# An antibody Fv against a ribosomal subunit interface protein

A surface crowded with charged side chains is awkward to bind, because each charge that gives up its water needs a partner in return. This site on a ribosomal subunit interface protein from Bacteroidota is such a surface: its strands mix acids and lysines with a few nonpolar groups, and a helix borders them. Structures and outcomes alike are computed here, from modelled interfaces, and none is measured.

Target sequence: MKVNIQSVGFTAQSRLLEFVEQKVGKLQKFEDRIEGAEVYLKLESGQEERKVAEIKLLVSGEDLFASKQANSFEEATDGATEALRRQLLKRKGKLND

Starting Fv: VH: DVQLQESGPSLVKPSQTLSLTCSVTGDSSTISMWSWIRKFPGNRLEYMGYVFDDGYATYNPSLKSRISITRDTSKNQYYLDLNSVTTEDTATYYCANGSLRYWGQGTLVTVSA VL: DIVLTQSPATLSVTPGNSVSLSCRASQSIGTELHWYQQKSHESPRLLIKYASKRVSGIPSRFRGRGRGTRFRLSINSVETEDFGMYFCQQSKIMLPTFGGGTKLEIK

Predicted complex (target, then binder):
Amino acid sequence: MKVNIQSVGFTAQSRLLEFVEQKVGKLQKFEDRIEGAEVYLKLESGQEERKVAEIKLLVSGEDLFASKQANSFEEATDGATEALRRQLLKRKGKLND
Amino acid sequence: DVQLQESGPSLVKPSQTLSLTCSVTGDSSTISMWSWIRKFPGNRLEYMGYVFDDGYATYNPSLKSRISITRDTSKNQYYLDLNSVTTEDTATYYCANGSLRYWGQGTLVTVSA
Amino acid sequence: DIVLTQSPATLSVTPGNSVSLSCRASQSIGTELHWYQQKSHESPRLLIKYASKRVSGIPSRFRGRGRGTRFRLSINSVETEDFGMYFCQQSKIMLPTFGGGTKLEIK
């Protein structure tokens, strides 16, 4: 699965990019029709939980989206990825009905 | 399938706040991002902004000081507030999902004294 | 911000003939370009997603192609129900943006 990462308001270090690619890439074990992912890492102004991960999964039937705000991009990516995992499982359950 | 429907006033006076509701029915369990779009006279489309079910929203910079997009996921309703309207805000307003696959029917809002 | 430029602004065609509509992006968007049809008094209808993937229920006379910055929508043997507005939309960079549209009208 191809994972494209865009950072807004900061320059992401390679260690972060590698974490995001690996974490998001694992979603493919839940759905083989994922064509790719777009990840938007955003640094918002504010006090707390200002690091945002917005993730779009490119799936042939319907694009799936999730976001999470957190104190680190790694935590935000984990949360958004978990939300997408749940959506993929719900989608798969409907297709098997 | 999912169905979206906009509701709210069709006429708003200048300087007031335009408030619209998007009501979602059908199966939205795999949709977590919702959009507002408007079409001006002359067929120009403008993407206004979006909100995720967790409440995180992003707005078009041209509207940023006047726009608020919120949600009540327990009611499957999504809200647009546009403050300090002028006649230039006259448009047909649509709600849609994040991928812009599913659209409401649209509601014409006229801003006039 | 990604600007999408559609041409021509208006395209006049006799039913039965074929047409091609253009959308150009100000920077590369890969294949993240989508085509919509909008008829009078209707909501936009998604025709083609990801440059070339026809949505279920869309007639095969509609075909999309392109990648990078140059995209085209072809309509083979235009039918009377095809007249209306056509918009391109990019999803590479949030927020999504739309082209200015091409009006397809009867000649």

Binder residues carry H: or L: for the heavy or light chain, while target residues have no prefix. Numbering is sequential along each chain. Each trial is compared with the baseline, the best design up to that point.

## The tyrosines on the strand face

Trial 1 changes L:tyrosine 50 to asparagine, a substitution predicted to be affinity-neutral. The tyrosine lies against Leu58 and hydrogen-bonds to Asp63, whereas the asparagine only grazes Glu35. L:Lys49 gains a salt bridge to Asp63, which may offset the loss. The baseline keeps its tyrosine.

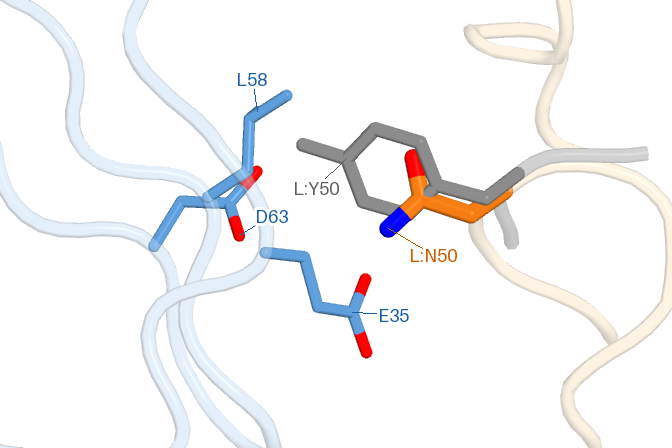
L:Tyr50 to asparagine near Glu35, Leu58 and Asp63, with the old side chain gray, the new one orange and target residues blue. In every panel, a dashed line is a polar contact in that particular model; the text follows the consensus of the predictions, so the two can differ.

Trial 2 combines H:serine 32 to glutamine, H:tyrosine 50 to valine, H:tyrosine 56 to asparagine and H:glycine 98 to tryptophan. The variant is predicted to bind far worse. In the baseline, H:Ser32 bonds to Gln87 and the Phe65 backbone, H:Gly98 skims Phe65, and the tyrosines cover Glu54 while bonding to Lys42, Glu44 and Glu54. Losing both rings is plausibly costly, but the variant has no reliable pose to confirm this.

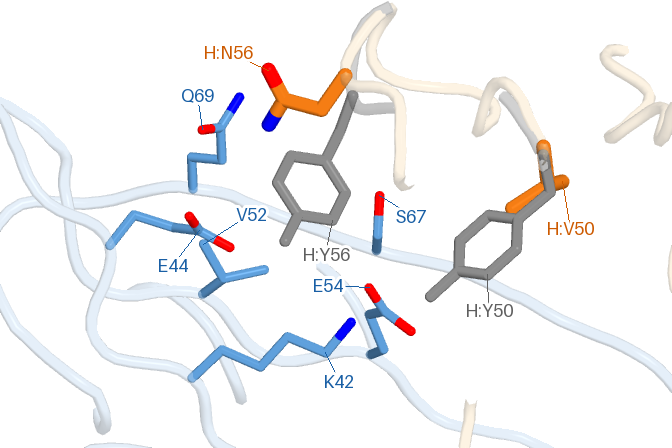
H:Tyr56 to asparagine and H:Tyr50 to valine, overlaid on the earlier pose beside Lys42, Glu44, Val52 and Glu54.

## CDR-H2 and the surrounding loops

Trial 3 pairs H:threonine 58 to serine with L:lysine 53 to arginine, and the binder outperforms the baseline in the prediction. The threonine merely brushes Lys42 and Glu54, while the smaller serine hydrogen-bonds to Lys42. The arginine preserves the lysine's salt bridge to Glu35. H:Tyr56 also bonds to Lys42 now, and L:Met94 reaches Glu54 and Phe65, although L:Lys92 loses its salt bridge to Glu38. The substitutions share the credit, and both carry forward.

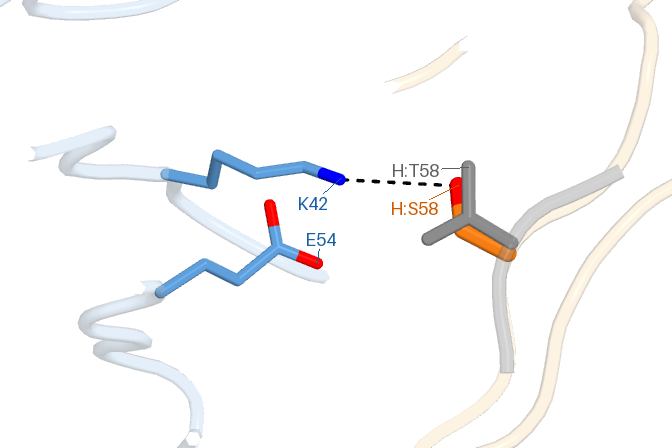
H:Thr58 to serine beside Lys42 and Glu54.

Trial 4 changes H:aspartate 54 to asparagine, which, per the model, probably boosts affinity. The aspartate hydrogen-bonds to Ser67, and the asparagine keeps that bond while also engaging the Ser67 backbone. An amide can donate as well as accept, which likely suits an exposed strand edge better than a carboxylate does. The asparagine joins the baseline.

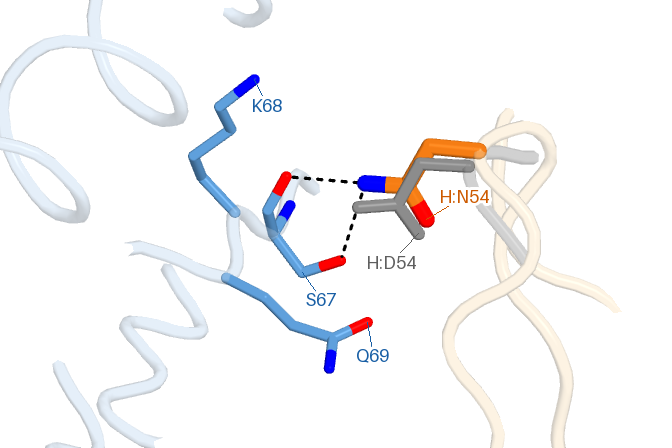
H:Asp54 to asparagine beside Ser67, Lys68 and Gln69.

Trial 5 brings together H:serine 29 to glycine, H:serine 58 to asparagine, L:tyrosine 50 to aspartate and L:methionine 94 to isoleucine. The predicted effect is a large reduction in affinity. H:Ser29 has little contact to lose, but the others replace residues that engage Lys42, Leu58 and Asp63, and Tyr40, Glu54 and Phe65. An aspartate might repel Asp63, and a branched isoleucine might lack methionine's reach. With no dependable pose, these remain conjectures.

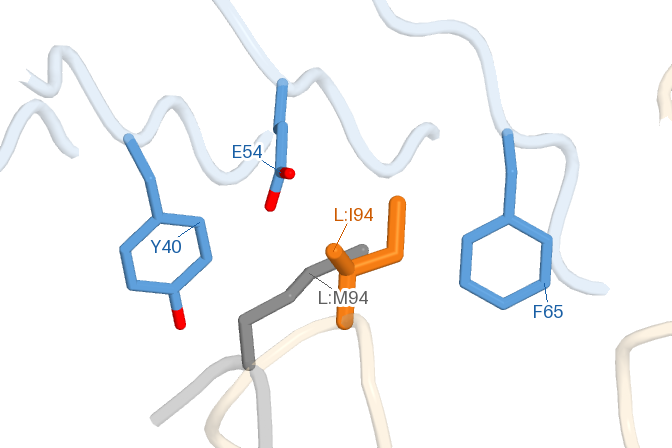
L:Met94 to isoleucine beside Tyr40, Glu54 and Phe65.

## The charged rim

Trial 6 changes L:glutamate 32 to glutamine, and the variant probably binds about equally in the model. The glutamate forms a salt bridge with Lys56 but sits close to the like charge of Glu38. Glutamine hydrogen-bonds to both, so lost attraction and relieved repulsion may cancel. The baseline is unchanged.

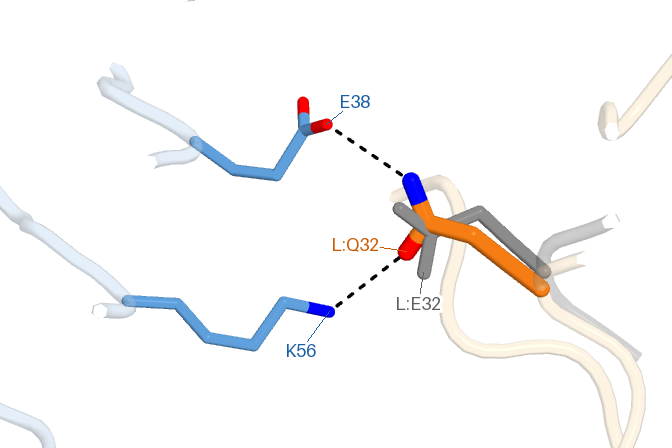
L:Glu32 to glutamine beside Glu38 and Lys56.

Trial 7 assesses H:aspartate 27 to glutamine, H:serine 32 to asparagine, L:glutamate 32 to glutamine and L:isoleucine 93 to glutamine. This binder is predicted to outperform the baseline. Position H:27 gives up its salt bridge to Lys94, and H:Asn32 keeps the bond to the Phe65 backbone but drops the one to Gln87. L:Gln32 again links Glu38 and Lys56, while L:Gln93, like the isoleucine, is only marginally in contact. The contacts do not explain the gain. All four substitutions carry forward.

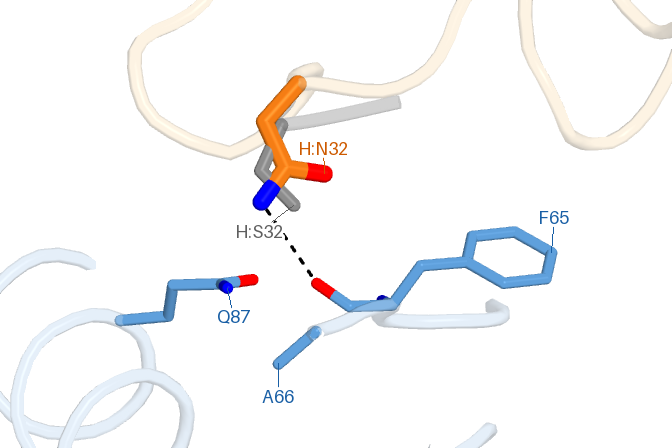
H:Ser32 to asparagine near Phe65, Ala66 and Gln87.

Trial 8 changes H:serine 29 to lysine, which the model suggests does not alter affinity. The serine hardly reaches Lys90 and Lys94, whereas the lysine rests against Lys90. Added contact between like-charged residues at the periphery may be worth little. The serine stays.

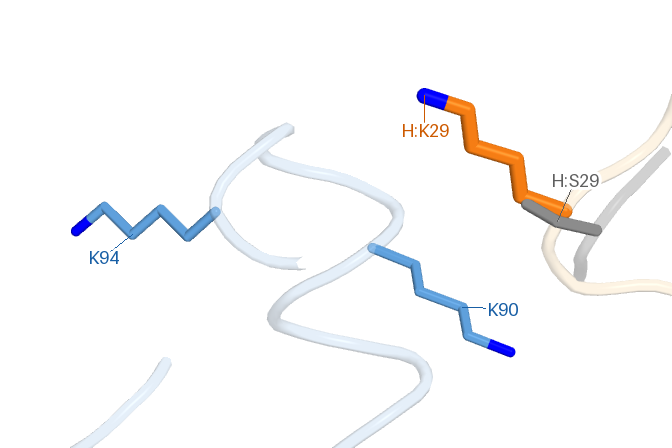
H:Ser29 to lysine near Lys90 and Lys94.

Trial 9 pairs L:arginine 53 to lysine with L:glutamine 93 to glycine, a combination predicted to reduce affinity. The salt bridge to Glu35 survives, and position L:93 still only grazes Tyr40. L:Met94 loses Phe65, though other contacts appear, including a bond from H:Tyr50 to Lys42. Glycine may loosen CDR-L3, or arginine may suit Glu35 better, as trial 3 would also allow. The trial cannot separate these readings, and neither substitution is kept.

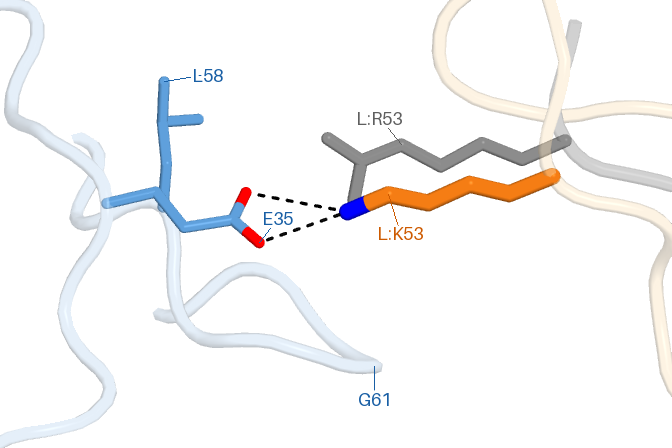
L:Arg53 to lysine near Glu35, Leu58 and Gly61.

## The strand around Ser67 and its flanks

Trial 10 combines H:serine 28 to aspartate, H:methionine 33 to leucine, H:asparagine 54 to phenylalanine and H:tyrosine 56 to arginine. The variant is expected to bind far worse. Position H:28 loses only a faint touch on Lys94, and the leucine still meets Phe65. The phenylalanine lies against Ser67 but cannot replace the asparagine's hydrogen bonds. The arginine turns to Ser67 and Gln69, abandoning Lys42, Glu44, Val52 and Glu54. These CDR-H2 losses are the likeliest cause.

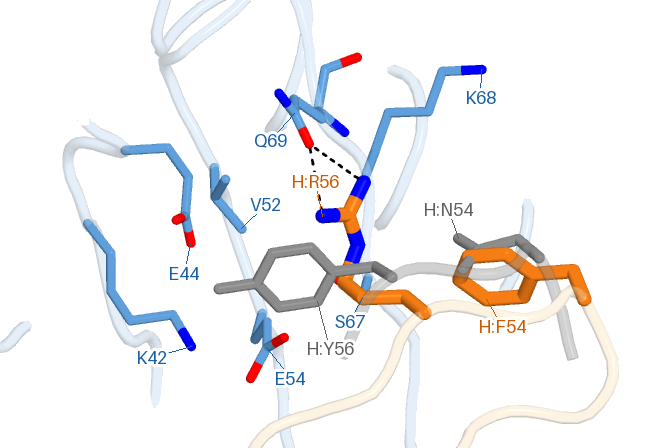
H:Tyr56 to arginine and H:Asn54 to phenylalanine among Lys42, Glu44, Val52, Glu54, Ser67 and Gln69.

Trial 11 assesses H:serine 28 to arginine, H:tyrosine 56 to asparagine, H:serine 58 to phenylalanine and H:glycine 98 to aspartate. The binder underperforms the baseline by a wide predicted margin. The arginine finds no stable partner, and the aspartate puts a charge against the ring of Phe65. H:Asn56 bonds to Ser67 in place of the tyrosine's broad coverage, and H:Phe58 gives up the bond to Lys42. L:Met94 also leaves Glu54 and Phe65. New contacts from CDR-H1 to the helix apparently cannot compensate.

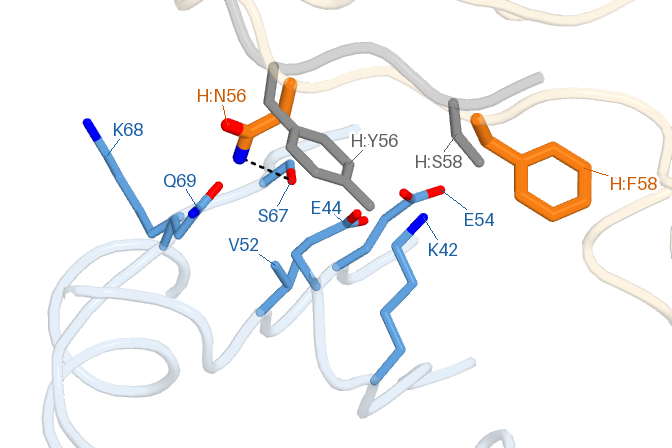
H:Tyr56 to asparagine and H:Ser58 to phenylalanine near Lys42, Glu44, Glu54 and Ser67.

Trial 12 joins H:threonine 30 to tryptophan, H:asparagine 54 to tyrosine, L:lysine 49 to serine and L:tyrosine 50 to lysine. Per the model, the set probably lowers affinity sharply. Some new contacts look attractive: the tryptophan spreads from Leu64 to Glu62, Lys90 and Arg91, and L:Lys50 trades packing on Leu58 for salt bridges to Glu35 and Asp63. H:Tyr54 keeps only the backbone bond to Ser67. Meanwhile, bonds to the Gly61 and Phe65 backbones vanish, as does the one from H:Tyr56 to Lys42. Gains at the rim may come at the expense of the central fit.

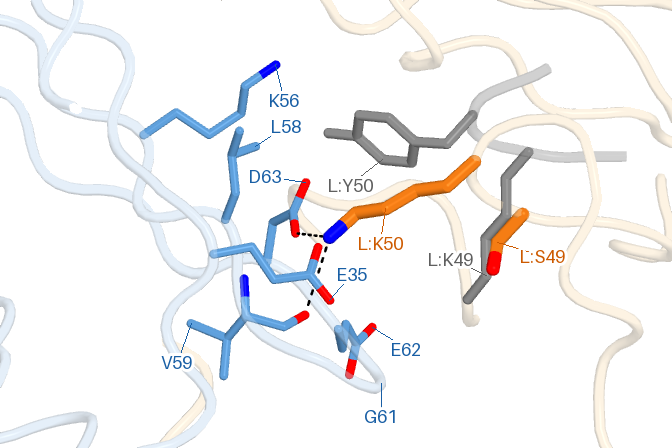
L:Tyr50 to lysine and L:Lys49 to serine near Glu35, Leu58, Val59, Gly61 and Asp63.

Trial 13 pairs H:phenylalanine 52 to leucine with H:asparagine 54 to alanine, and is predicted to be strongly affinity-reducing. The phenylalanine spans Phe65, Ala66 and Ser67, whereas leucine reaches only Ser67. Alanine makes no lasting contact, and H:Tyr50 no longer packs against Glu54. Shrinking both residues probably loosens the loop's hold on this strand, though their separate shares are unknown.

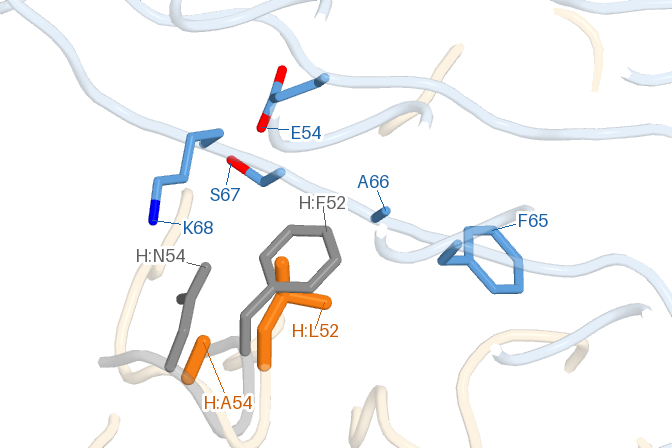
H:Phe52 to leucine and H:Asn54 to alanine along Phe65, Ala66 and Ser67.

Trial 14 changes H:asparagine 54 to arginine, and the modelled variant probably binds about equally. Arginine retains the bond to the Ser67 backbone, loses the one to its side chain and approaches the like charge of Lys68. This tolerance suggests that the backbone bond matters more, although it did not rescue the combination in trial 12. The asparagine remains.

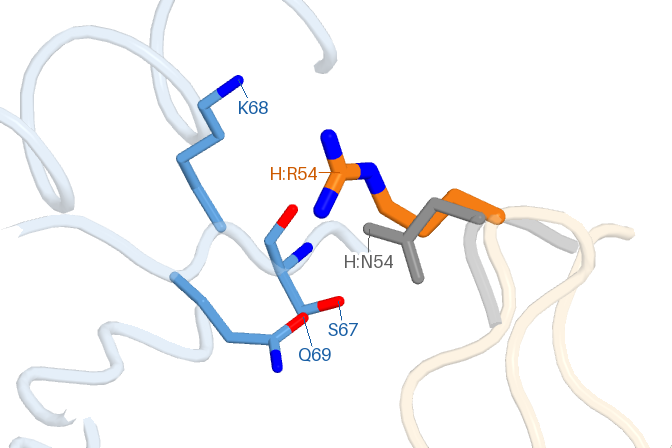
H:Asn54 to arginine beside Ser67, Lys68 and Gln69.

Trial 15 assesses H:asparagine 54 to phenylalanine with H:tyrosine 56 to methionine, and the binder falls far below the baseline in predicted affinity. Both new side chains touch Ser67, and the methionine still reaches Val52, but the hydrogen bonds to Ser67, Lys42 and Glu44 are gone. H:Ser58 also releases Lys42. Nonpolar bulk appears to be a poor replacement on so polar a patch.

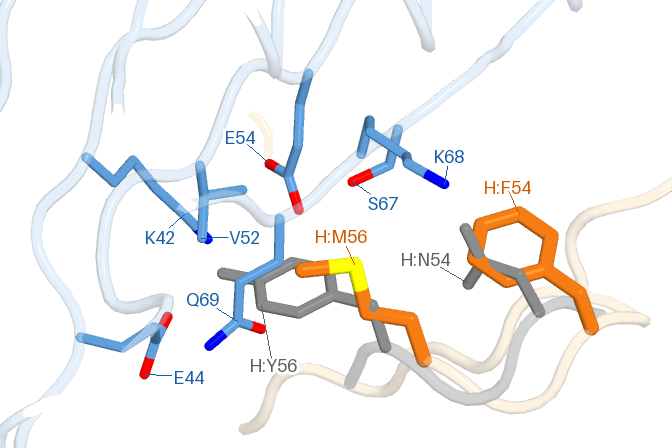
H:Tyr56 to methionine and H:Asn54 to phenylalanine near Lys42, Glu44, Val52 and Ser67.

## The assembled interface

The best design is that of trial 7, which also carries the substitutions of trials 3 and 4. It has a confidently modelled interface and is predicted to bind far better than the starting Fv.

Final Fv: VH: DVQLQESGPSLVKPSQTLSLTCSVTGQSSTINMWSWIRKFPGNRLEYMGYVFDNGYASYNPSLKSRISITRDTSKNQYYLDLNSVTTEDTATYYCANGSLRYWGQGTLVTVSA VL: DIVLTQSPATLSVTPGNSVSLSCRASQSIGTQLHWYQQKSHESPRLLIKYASRRVSGIPSRFRGRGRGTRFRLSINSVETEDFGMYFCQQSKQMLPTFGGGTKLEIK

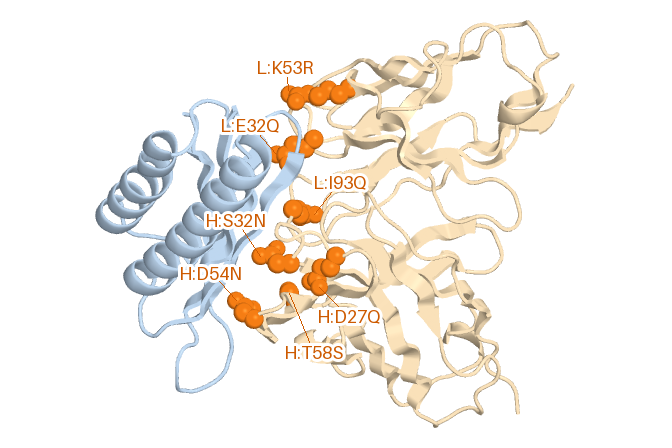
The final complex, with the target pale blue, the binder pale orange and side chains that differ from the start as orange spheres.

The predictions favor a CDR-H2 that combines aromatic cover with hydrogen bonding: tyrosines at H:50 and H:56 over Glu54 and its neighbors, phenylalanine at H:52 along Phe65 to Ser67, and a small hydroxyl at H:58 for Lys42. The clearest single gain is asparagine at H:54, where a donor to the Ser67 backbone seems valuable. Methionines at H:33 and L:94 pack against Phe65, and arginine at L:53 pairs with Glu35. Positions H:29, L:32 and L:50 each tolerate the single substitution tried there.

The predictions disfavor combinations that replace H:Tyr56, shrink H:Phe52 or put a nonpolar side chain at H:54, although none of these changes is tested alone. They also give little reason to add rim salt bridges or bulk at the cost of hydrogen bonds across the central strands.